Target, a DUF3060 domain-containing protein from Mycobacteriaceae: MKWTTVGAALLCFAAGMAGGLAGGAPSAHAVPGDIHVYGVHETRTLDCNGGTLFINGVNNTVHAMGNCWAVTMQGSQNTVIAETIVNDVTVYGYDQTVYYHNGDPLLFDRGRELGMTNRLQRVAA

Starting antibody Fv, numbered sequentially along each chain: VH: EVQLVQSGAEVKKPGESLKISCKGSGYTFTDYSIGWVRQMPGKGLEWMGIIDPDDSITRYSPSFQGQVTISADKSISTAYLQWSSLKASDTAMYYCARRLGPGSNSSGLHYWGQGTLVTVSS VL: QSVLTQPPSVSGAPGQRVTISCTGSSSNIGAGFRVHWYQQLPGTAPKLLIYGNNQRPSGVPDRFSGSKSGTSASLAITGLQSEDEADYYCQSYDVSLSSNVFGGGTKLTVL

In silico complex, binder last:
């Protein structure tokens, strides 16, 4: 399963909005569900509440509580620590880290396919 | 236009093997998972399992683990559902379906095949 | 018994509003997982009607709406029309089964 270049566009958007969205509200959509993190050097704690967490920034740390359907990461040097990821983890870019305690998601390291270094691991609860 | 075209109806006897197909077109086949859904005569929809066609990783619902084989041939954009030994209780309509998109709200099944009726009788 | 519980049938006259419930538990809808709705016209494949609790795909009229609260979800159909006569299924994910799950289905009859 492959992502298109949508992630690259979101990375550019996040970089351009770093100053505007740092520490902002998580609900950017009219419909409840997915969570987008665009910050730079931010630390956030949030509840996935069955939705997908999209990370599209630089050097952010996200503590994802509850049940995440999926985690999709673009950008670089971001870290996600999740309680549960159900469906998939898909990572683009480099030096990205996803740790999760529960779930058996499919792990797609698209950065490694391009010679980039990412870390996608289940860790002990 | 996204289409999922399934193989034709099958009439089989108990104990026979069967492989039915689902061909995707109008999109990049390896970018989206294909799920399979059973509907027994007069009954509701049942989730069977799913395959990521890029790497052939599959997941089955507990009721179907070990009962069927889901596979794909990405070179011809085709997913398969397969039985090694059919039972009369396998008589049903079988649908393949694709998620709406790769993102979070994509757990919904937006594109469906037309169905393949499998009849297993002695 | 289905993991998600729906009434077996509902009915309404043209122009009326009907609702179809989908009752789950703390391991599926109550765990935050989204609810999707499908319409199955007689003799046809299911069609996605609502996804992500309350989102309509392109081409689905706004008289169809979805909602979710607690461990349950509801599909509402306003301005009921004869072509709405179909079977309706809810669907979510159940973490204890590690699987997608469907409701048992609801037959809508237009009087």
């Amino acid at each position: 399963m492959k992502w298109t270049t949508v992630g690259a566009a979101l990375l550019c958007f996040a970089a351009g909005m770093a100053g505007g969205l740092a520490g902002g509200a998580p609900s950017a959509h009219a419909v409840p569900g997915d969570i987008h993190v665009y910050g730079v050097h931010e630390t956030r704690t949030l509840d996935c509440n069955g939705g997908t967490l999209f990370i599209n920034g630089v050097n952010n740390t996200v503590h994802a509580m509850g049940n995440c359907w999926a985690v999709t990461m673009q950008g670089s040097q971001n870290t996600v620590i999740a309680e549960t990821i159900v469906n998939d983890v898909t990572v683009y870019g480099y030096d990205q880290t996803v740790y999760y305690h529960n779930g058996d998601p499919l792990l797609f390291d698209r950065g490694r396919e391009l010679g980039m270094t990412n870390r996608l691991q289940r860790v002990a609860a | 236009e996204v289409q999922l075209v399934q193989s034709g109806a099958e009439v089989k006897k108990p104990g026979e093997s069967l492989k039915i197909s689902c061909k995707g077109s109008g999109y990049t086949f390896t970018d989206y998972s294909i799920g399979w859904v059973r509907q027994m005569p007069g009954k509701g929809l049942e989730w069977m399992g799913i395959i990521d066609p890029d790497d052939s990783i599959t997941r089955y619902s507990p009721s179907f683990q070990g009962q069927v084989t889901i596979s794909a041939d990405k070179s011809i954009s085709t997913a398969y559902l397969q039985w090694s030994s059919l039972k009369a209780s396998d008589t049903a309509m079988y649908y393949c379906a694709r998620r709406l998109g790769p993102g979070s709200n994509s757990s919904g099944l937006h594109y469906w095949g037309q169905g393949t009726l499998v009849t297993v009788s002695s | 018994q289905s993991v998600l519980t729906q009434p077996p049938s509902v009915s309404g006259a043209p122009g009326q509003r009907v609702t179809i419930s989908c009752t789950g538990s703390s391991s599926n809808i109550g765990a935050g997982f989204r609810v999707h709705w499908y319409q199955q016209l007689p003799g046809t494949a299911p069609k996605l009607l609502i996804y992500g609790n309350n989102q309509r795909p392109s081409g689905v009229p706004d008289r169809f709406s979805g909602s979710k609260s607690g461990t349950s979800a509801s599909l509402a159909i306003t301005g009921l029309q004869s072509e709405d006569e179909a079977d309706y299924y809810c669907q979510s994910y159940d973490v204890s089964l590690s699987s997608n799950v469907f409701g048992g289905g609801t037959k809508l009859t237009v009087l």

The site spanned target loops and strands. Light-chain Phe33 and Tyr93 rested against target loop residues Trp69 and Val86, while light-chain Arg34 and heavy-chain Arg59 hydrogen-bonded to the target's backbone. Heavy-chain Ile57 and Asp52 met target strand residues Leu106 and Phe108, respectively.

All structures and binding effects here were computed, not measured. Each variant was compared with the reference, the best design up to that point.

## Variant 1

Heavy-chain Y32L replaced a tyrosine without steady target contact, and light-chain Y93D replaced the ring against target Trp69 and Val86. The variant ranked far lower and could not be placed confidently on the target. A charge beside that hydrophobic patch was probably costly, though neither swap was tested alone.

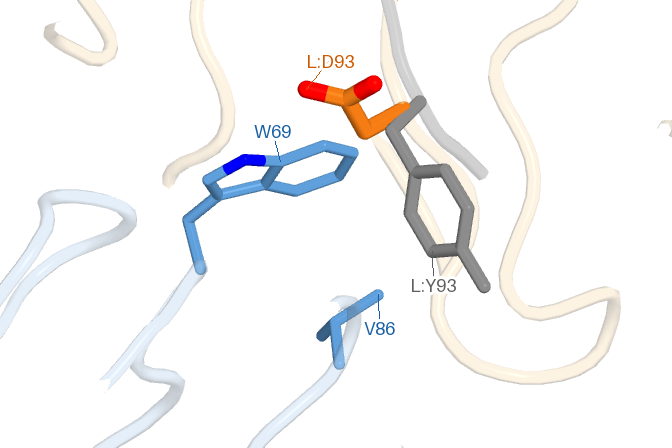
Light-chain Y93D beside target Trp69 and Val86, with the old side chain gray, the new one orange and target residues blue. Dashes in these pictures mark polar contacts in a single prediction; the text follows the consensus of the predictions, so the two can differ.

## Variant 2

Heavy-chain D54F and S107R came with light-chain Q55N. Of the old residues, only Asp54 reached the target, grazing its Met1, Lys2 and Arg110. Predicted affinity decreased sharply. No reliable pose emerged, and the sparse original contacts did not explain why.

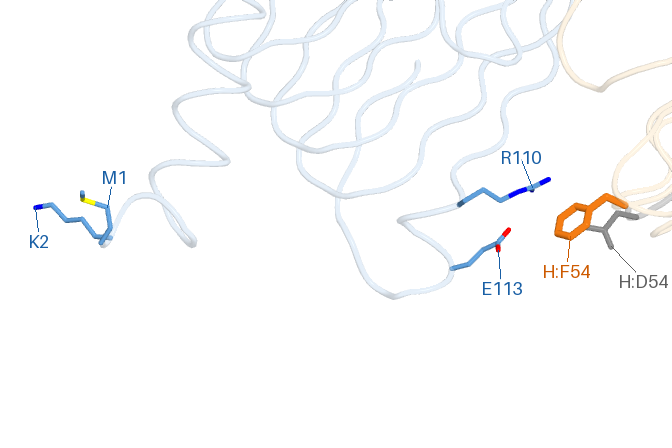
Heavy-chain D54F with target Met1, Lys2, Arg110 and Glu113.

## Variant 3

Heavy-chain P102G removed a proline lying against target Trp3, while light-chain Y93F took the hydroxyl off the ring at target Trp69 and Val86. Predicted binding was essentially unchanged, and the reference stayed. Phe93 kept both contacts, suggesting that the ring mattered more than its hydroxyl. In the shifted pose, Gly102 had no steady partner and light-chain Arg34 lost target Gly33.

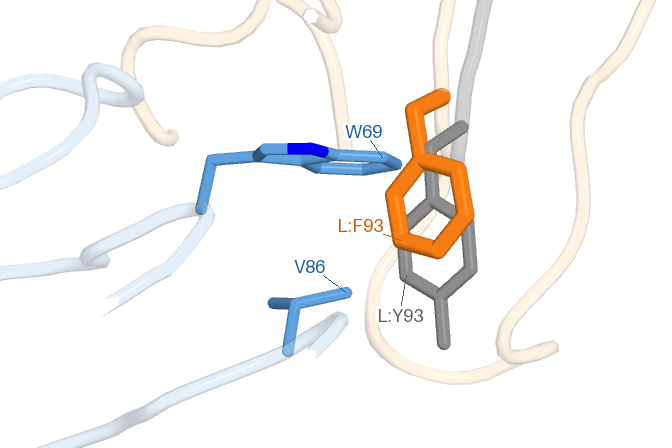
Light-chain Y93F with target Trp69 and Val86.

## Variant 4

Light-chain Q55E and N100W replaced a glutamine with no steady contact and an asparagine that brushed target Trp69. The pair was predicted to strengthen binding and was carried forward. As the pose shifted, Glu55 met target Pro32 and Trp100 settled against target Trp69. The broad indole plausibly buried more nonpolar surface, but either swap could have contributed.

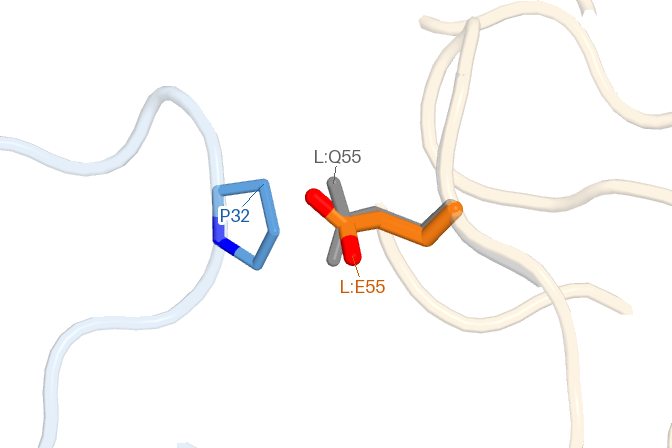
Light-chain Q55E near target Pro32, with the old binder overlaid on the new pose.

## Variant 5

Heavy-chain G103I and N105F accompanied light-chain F33L. Gly103 had no steady contact, Asn105 lay against target Trp69, and Phe33 covered target Gly50, Asn67, Trp69 and Val86. The variant ranked about level with the reference and was not kept.

In a shifted pose, Leu33 retained only target Trp69, but Phe105 reached target Phe54 and Ile103's backbone hydrogen-bonded to target Asn87. Heavy-chain Ser104 also gained bonds to target Thr52 and Asp88. These additions may have offset the lost ring.

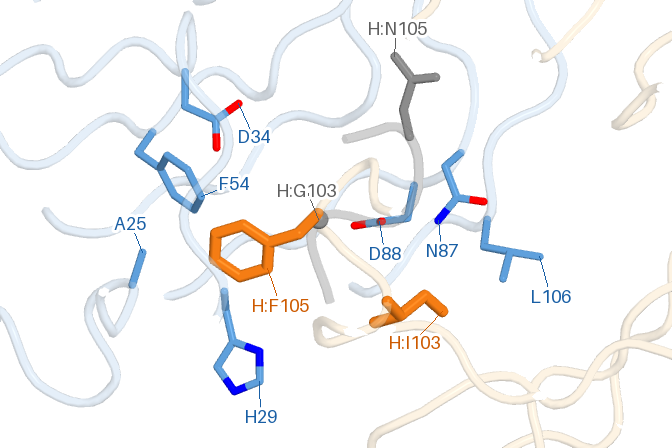
Heavy-chain N105F and G103I near target Phe54 and Asn87, with the old binder overlaid on the new pose.

## Variant 6

Heavy-chain S104M enlarged a serine that skimmed target Trp69, and light-chain Y93I replaced the ring on target Trp69 and Val86. A large predicted loss followed, with no dependable pose. Branched isoleucine may have been a poor substitute for a flat ring, or methionine may have crowded the interface.

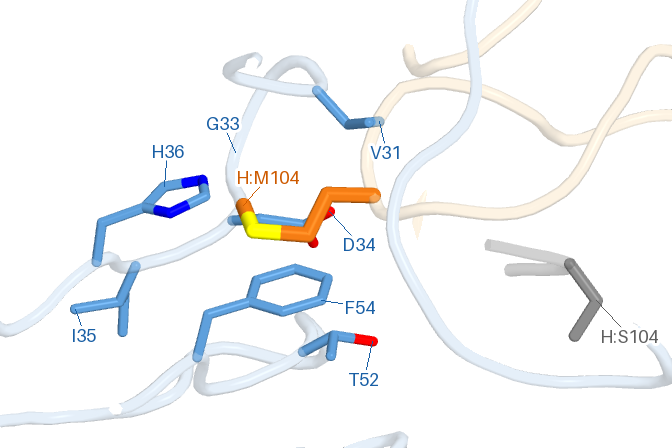
Heavy-chain S104M, overlaid on the earlier pose, near target Asp34, Thr52 and Phe54.

## Variant 7

Heavy-chain S104N and S106D changed two serines in faint contact with the target, the first at Trp69 and the second at Val31, Pro32 and Asp34. Predicted affinity increased, making this the reference.

The pose shifted, with Asn104's backbone hydrogen-bonding to target Trp69 and Asp106 resting against the same residue. Heavy-chain Asn105 gained hydrogen bonds to target Asp34 and Thr52, as did the light-chain Ala31 backbone to target Asn67. The benefit may have come from reseating the whole loop.

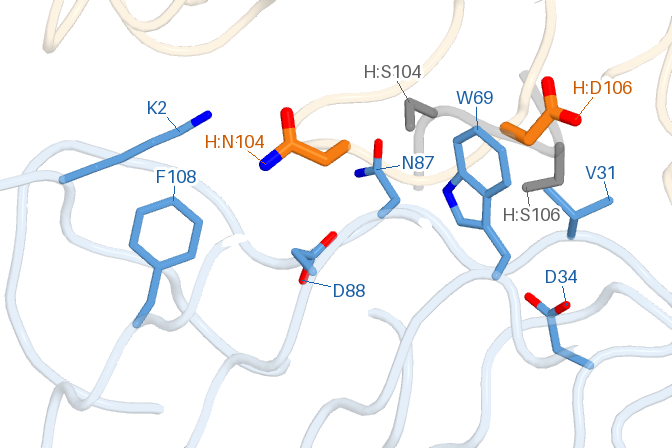
Heavy-chain S104N and S106D with target Asp34, Trp69, Asn87 and Asp88.

## Variant 8

Light-chain G32A and F33L altered a glycine grazing target Asn49 and Gly50, and the ring spanning target Gly50, Asn67, Trp69 and Val86. Together they were predicted to weaken binding greatly.

Ala32 met target Asn49, but Leu33 hardly reached target Trp69 and Val86, and light-chain Arg34 lost its bond to target Asn49. Leucine again covered less surface, perhaps without the compensation available in variant 5. Alanine may also have constrained the loop.

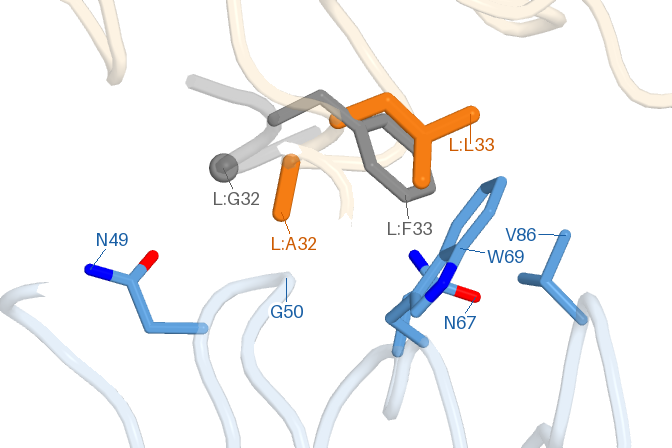
Light-chain F33L and G32A with target Asn49, Gly50, Asn67, Trp69 and Val86.

## Variant 9

Heavy-chain D54F was paired with light-chain R34S. Asp54 had touched target Lys2, while Arg34 hydrogen-bonded to the backbone of target Gly33 and Asn49 and formed a salt bridge with target Asp34. This variant ranked much lower. Ser34 held no steady contact and Phe54 only brushed target Arg110. Serine was probably too short to replace arginine, although D54F may have shared the blame.

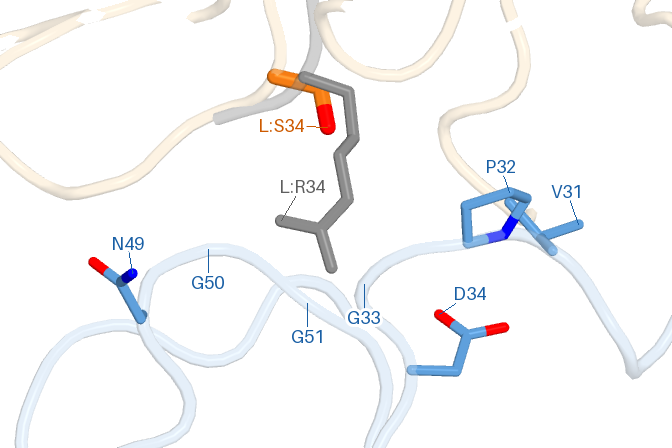
Light-chain R34S with target Gly33, Asp34 and Asn49.

## Variant 10

Light-chain R34E reversed the charge facing target Gly33, Asp34 and Asn49, and light-chain V95N changed a valine just touching target Asn67 and Val86. The predicted loss was severe, leaving no trustworthy pose. Glutamate cannot donate arginine's hydrogen bonds and was likely repelled by target Asp34.

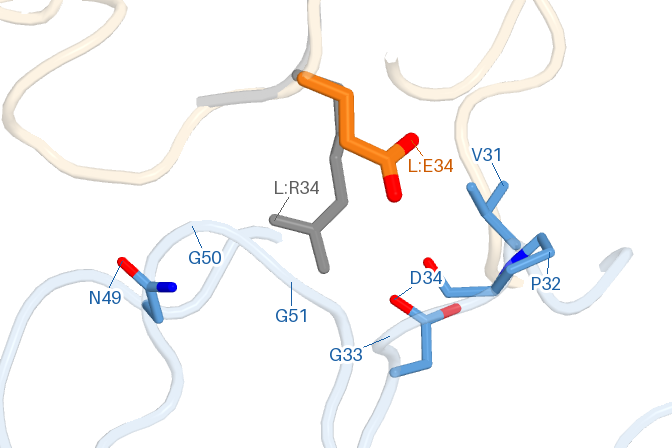
Light-chain R34E, overlaid on the earlier pose, near target Gly33, Asp34 and Asn49.

## Variant 11

Heavy-chain P102G and N105P replaced residues that both touched target His29 and hydrogen-bonded to its backbone. Asn105 also bonded to target Asp34 and Thr52. The swaps were predicted to diminish binding.

Gly102 formed a backbone hydrogen bond with target Ser27, while Pro105 merely leaned on target His29 and Ala30. Because P102G had been tolerated in variant 3, losing asparagine's polar contacts seemed the likelier cause.

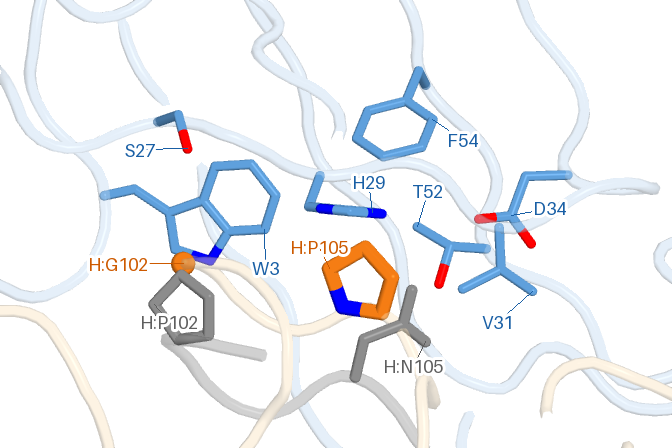
Heavy-chain N105P and P102G with target Ser27, His29, Asp34 and Thr52.

## Variant 12

Heavy-chain S107R lengthened a serine grazing target Val31, and light-chain E55N shortened the glutamate against target Pro32. Predicted affinity decreased steeply. In the shifted pose, Arg107 lay against target Val31, but Asn55 scarcely reached target Pro32 and heavy-chain Asn105 lost its bond to target Asp34. Those losses apparently outweighed the new contact.

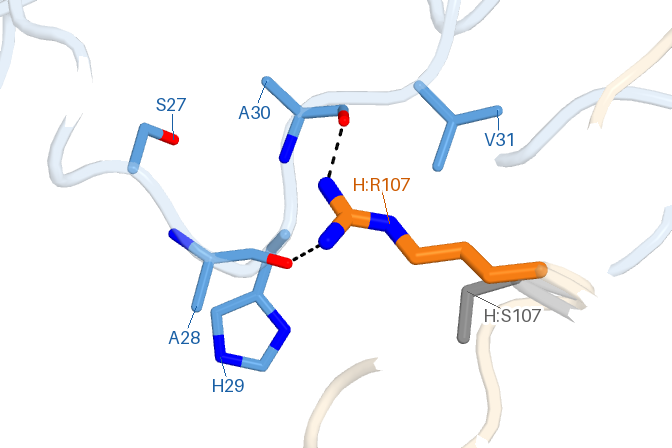
Heavy-chain S107R with target Ser27 through Val31.

## Variant 13

Heavy-chain I57V and G101Q joined light-chain R34L. Ile57 had rested on target Leu106 and Phe108, Gly101 had brushed target His29, and Arg34 had held target Gly33, Asp34 and Asn49. The combination ranked far lower, and its placement was uncertain. Leucine's inability to make arginine's polar contacts offered one explanation, though the swaps were not separated.

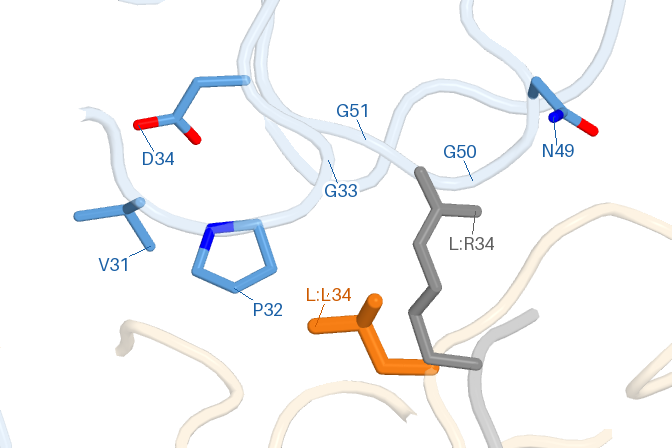
Light-chain R34L with target Gly33, Asp34 and Asn49.

## Variant 14

Heavy-chain Y32K, D55E and S107R came together. Tyr32 had no steady contact, while Asp55 and Ser107 skimmed target Phe108 and Val31, respectively. The set was predicted to boost binding and became the reference.

The longer Glu55 lay against target Phe108, despite the like charge of target Glu113 nearby. Neither Lys32 nor Arg107 made steady contact. As the pose shifted, heavy-chain Arg59 and Arg99 gained hydrogen bonds to target Asn87, while a salt bridge to target Lys2 and hydrogen bonds to target Asp104 and Trp69 disappeared. Better seating may have explained the gain, which no single swap could claim.

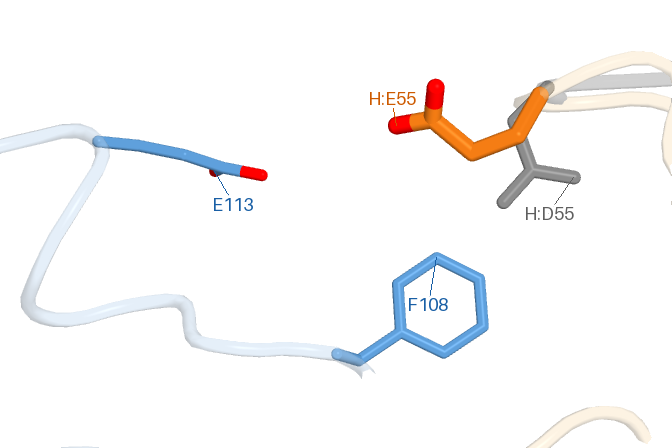
Heavy-chain D55E near target Phe108 and Glu113, with the old binder overlaid on the new pose.

## Variant 15

Light-chain A31V and R34Q replaced an alanine whose backbone bonded to target Asn67 and the arginine bonded to target Gly33 and Asn49. The result was a large predicted loss. Val31 only grazed target Asn49, Gly50 and Asn67, and Gln34 bonded to the backbone of target Pro32 instead. Glutamine probably lacked arginine's reach, and valine's bulk may have displaced the loop.

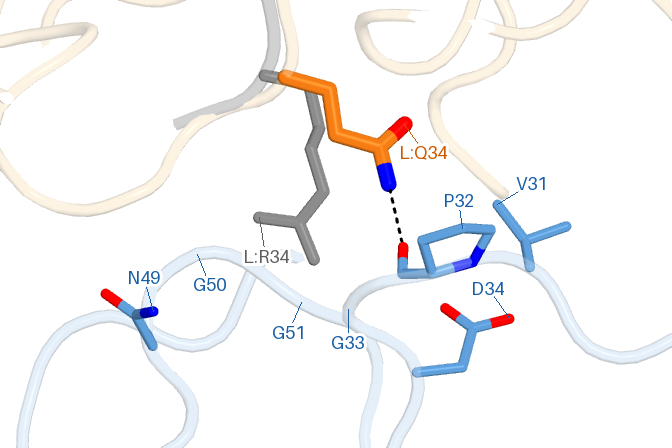
Light-chain R34Q with target Pro32, Gly33, Asp34 and Asn49.

## The resulting design

Variant 14 was the best overall: VH: EVQLVQSGAEVKKPGESLKISCKGSGYTFTDKSIGWVRQMPGKGLEWMGIIDPDESITRYSPSFQGQVTISADKSISTAYLQWSSLKASDTAMYYCARRLGPGNNDRGLHYWGQGTLVTVSS VL: QSVLTQPPSVSGAPGQRVTISCTGSSSNIGAGFRVHWYQQLPGTAPKLLIYGNNERPSGVPDRFSGSKSGTSASLAITGLQSEDEADYYCQSYDVSLSSWVFGGGTKLTVL

It carried heavy-chain Y32K, D55E, S104N, S106D and S107R with light-chain Q55E and N100W. It ranked far higher than the start, with a confidently predicted interface.

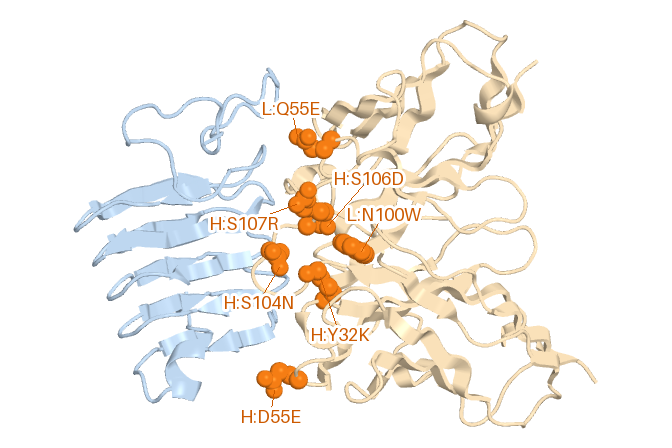
The final complex, with the target pale blue, the binder pale orange and side chains differing from the start as orange spheres.

The predictions favored aromatic rings around target Trp69 and Val86: light-chain Phe33, tyrosine or phenylalanine at light-chain 93, and light-chain Trp100. They also favored light-chain Arg34, a long, positive hydrogen-bond donor reaching the backbone of target Gly33 and Asn49. Every variant replacing it ranked far lower, though each carried other swaps too. Nearby, the favored designs kept small light-chain Ala31 and Gly32, along with light-chain Glu55.

On the heavy chain, the preferred arrangement put Ile57 and Glu55 against target Leu106 and Phe108, with Arg59 and Arg99 bonding to target Asn87. Heavy-chain Pro102 met target Asp88 and Phe108, and the adjoining Gly103 backbone bonded to target Thr72, Asp88 and Thr90. Polar heavy-chain Asn105 and Asp106 engaged target Asp34 and Trp69, respectively.

The predictions generally disfavored combinations that removed the light-chain rings, shortened or reversed the charge of light-chain Arg34, or put proline at heavy-chain 105. Context mattered as well: heavy-chain S107R appeared in two large predicted losses and in the best design, so a swap was best judged together with its companions.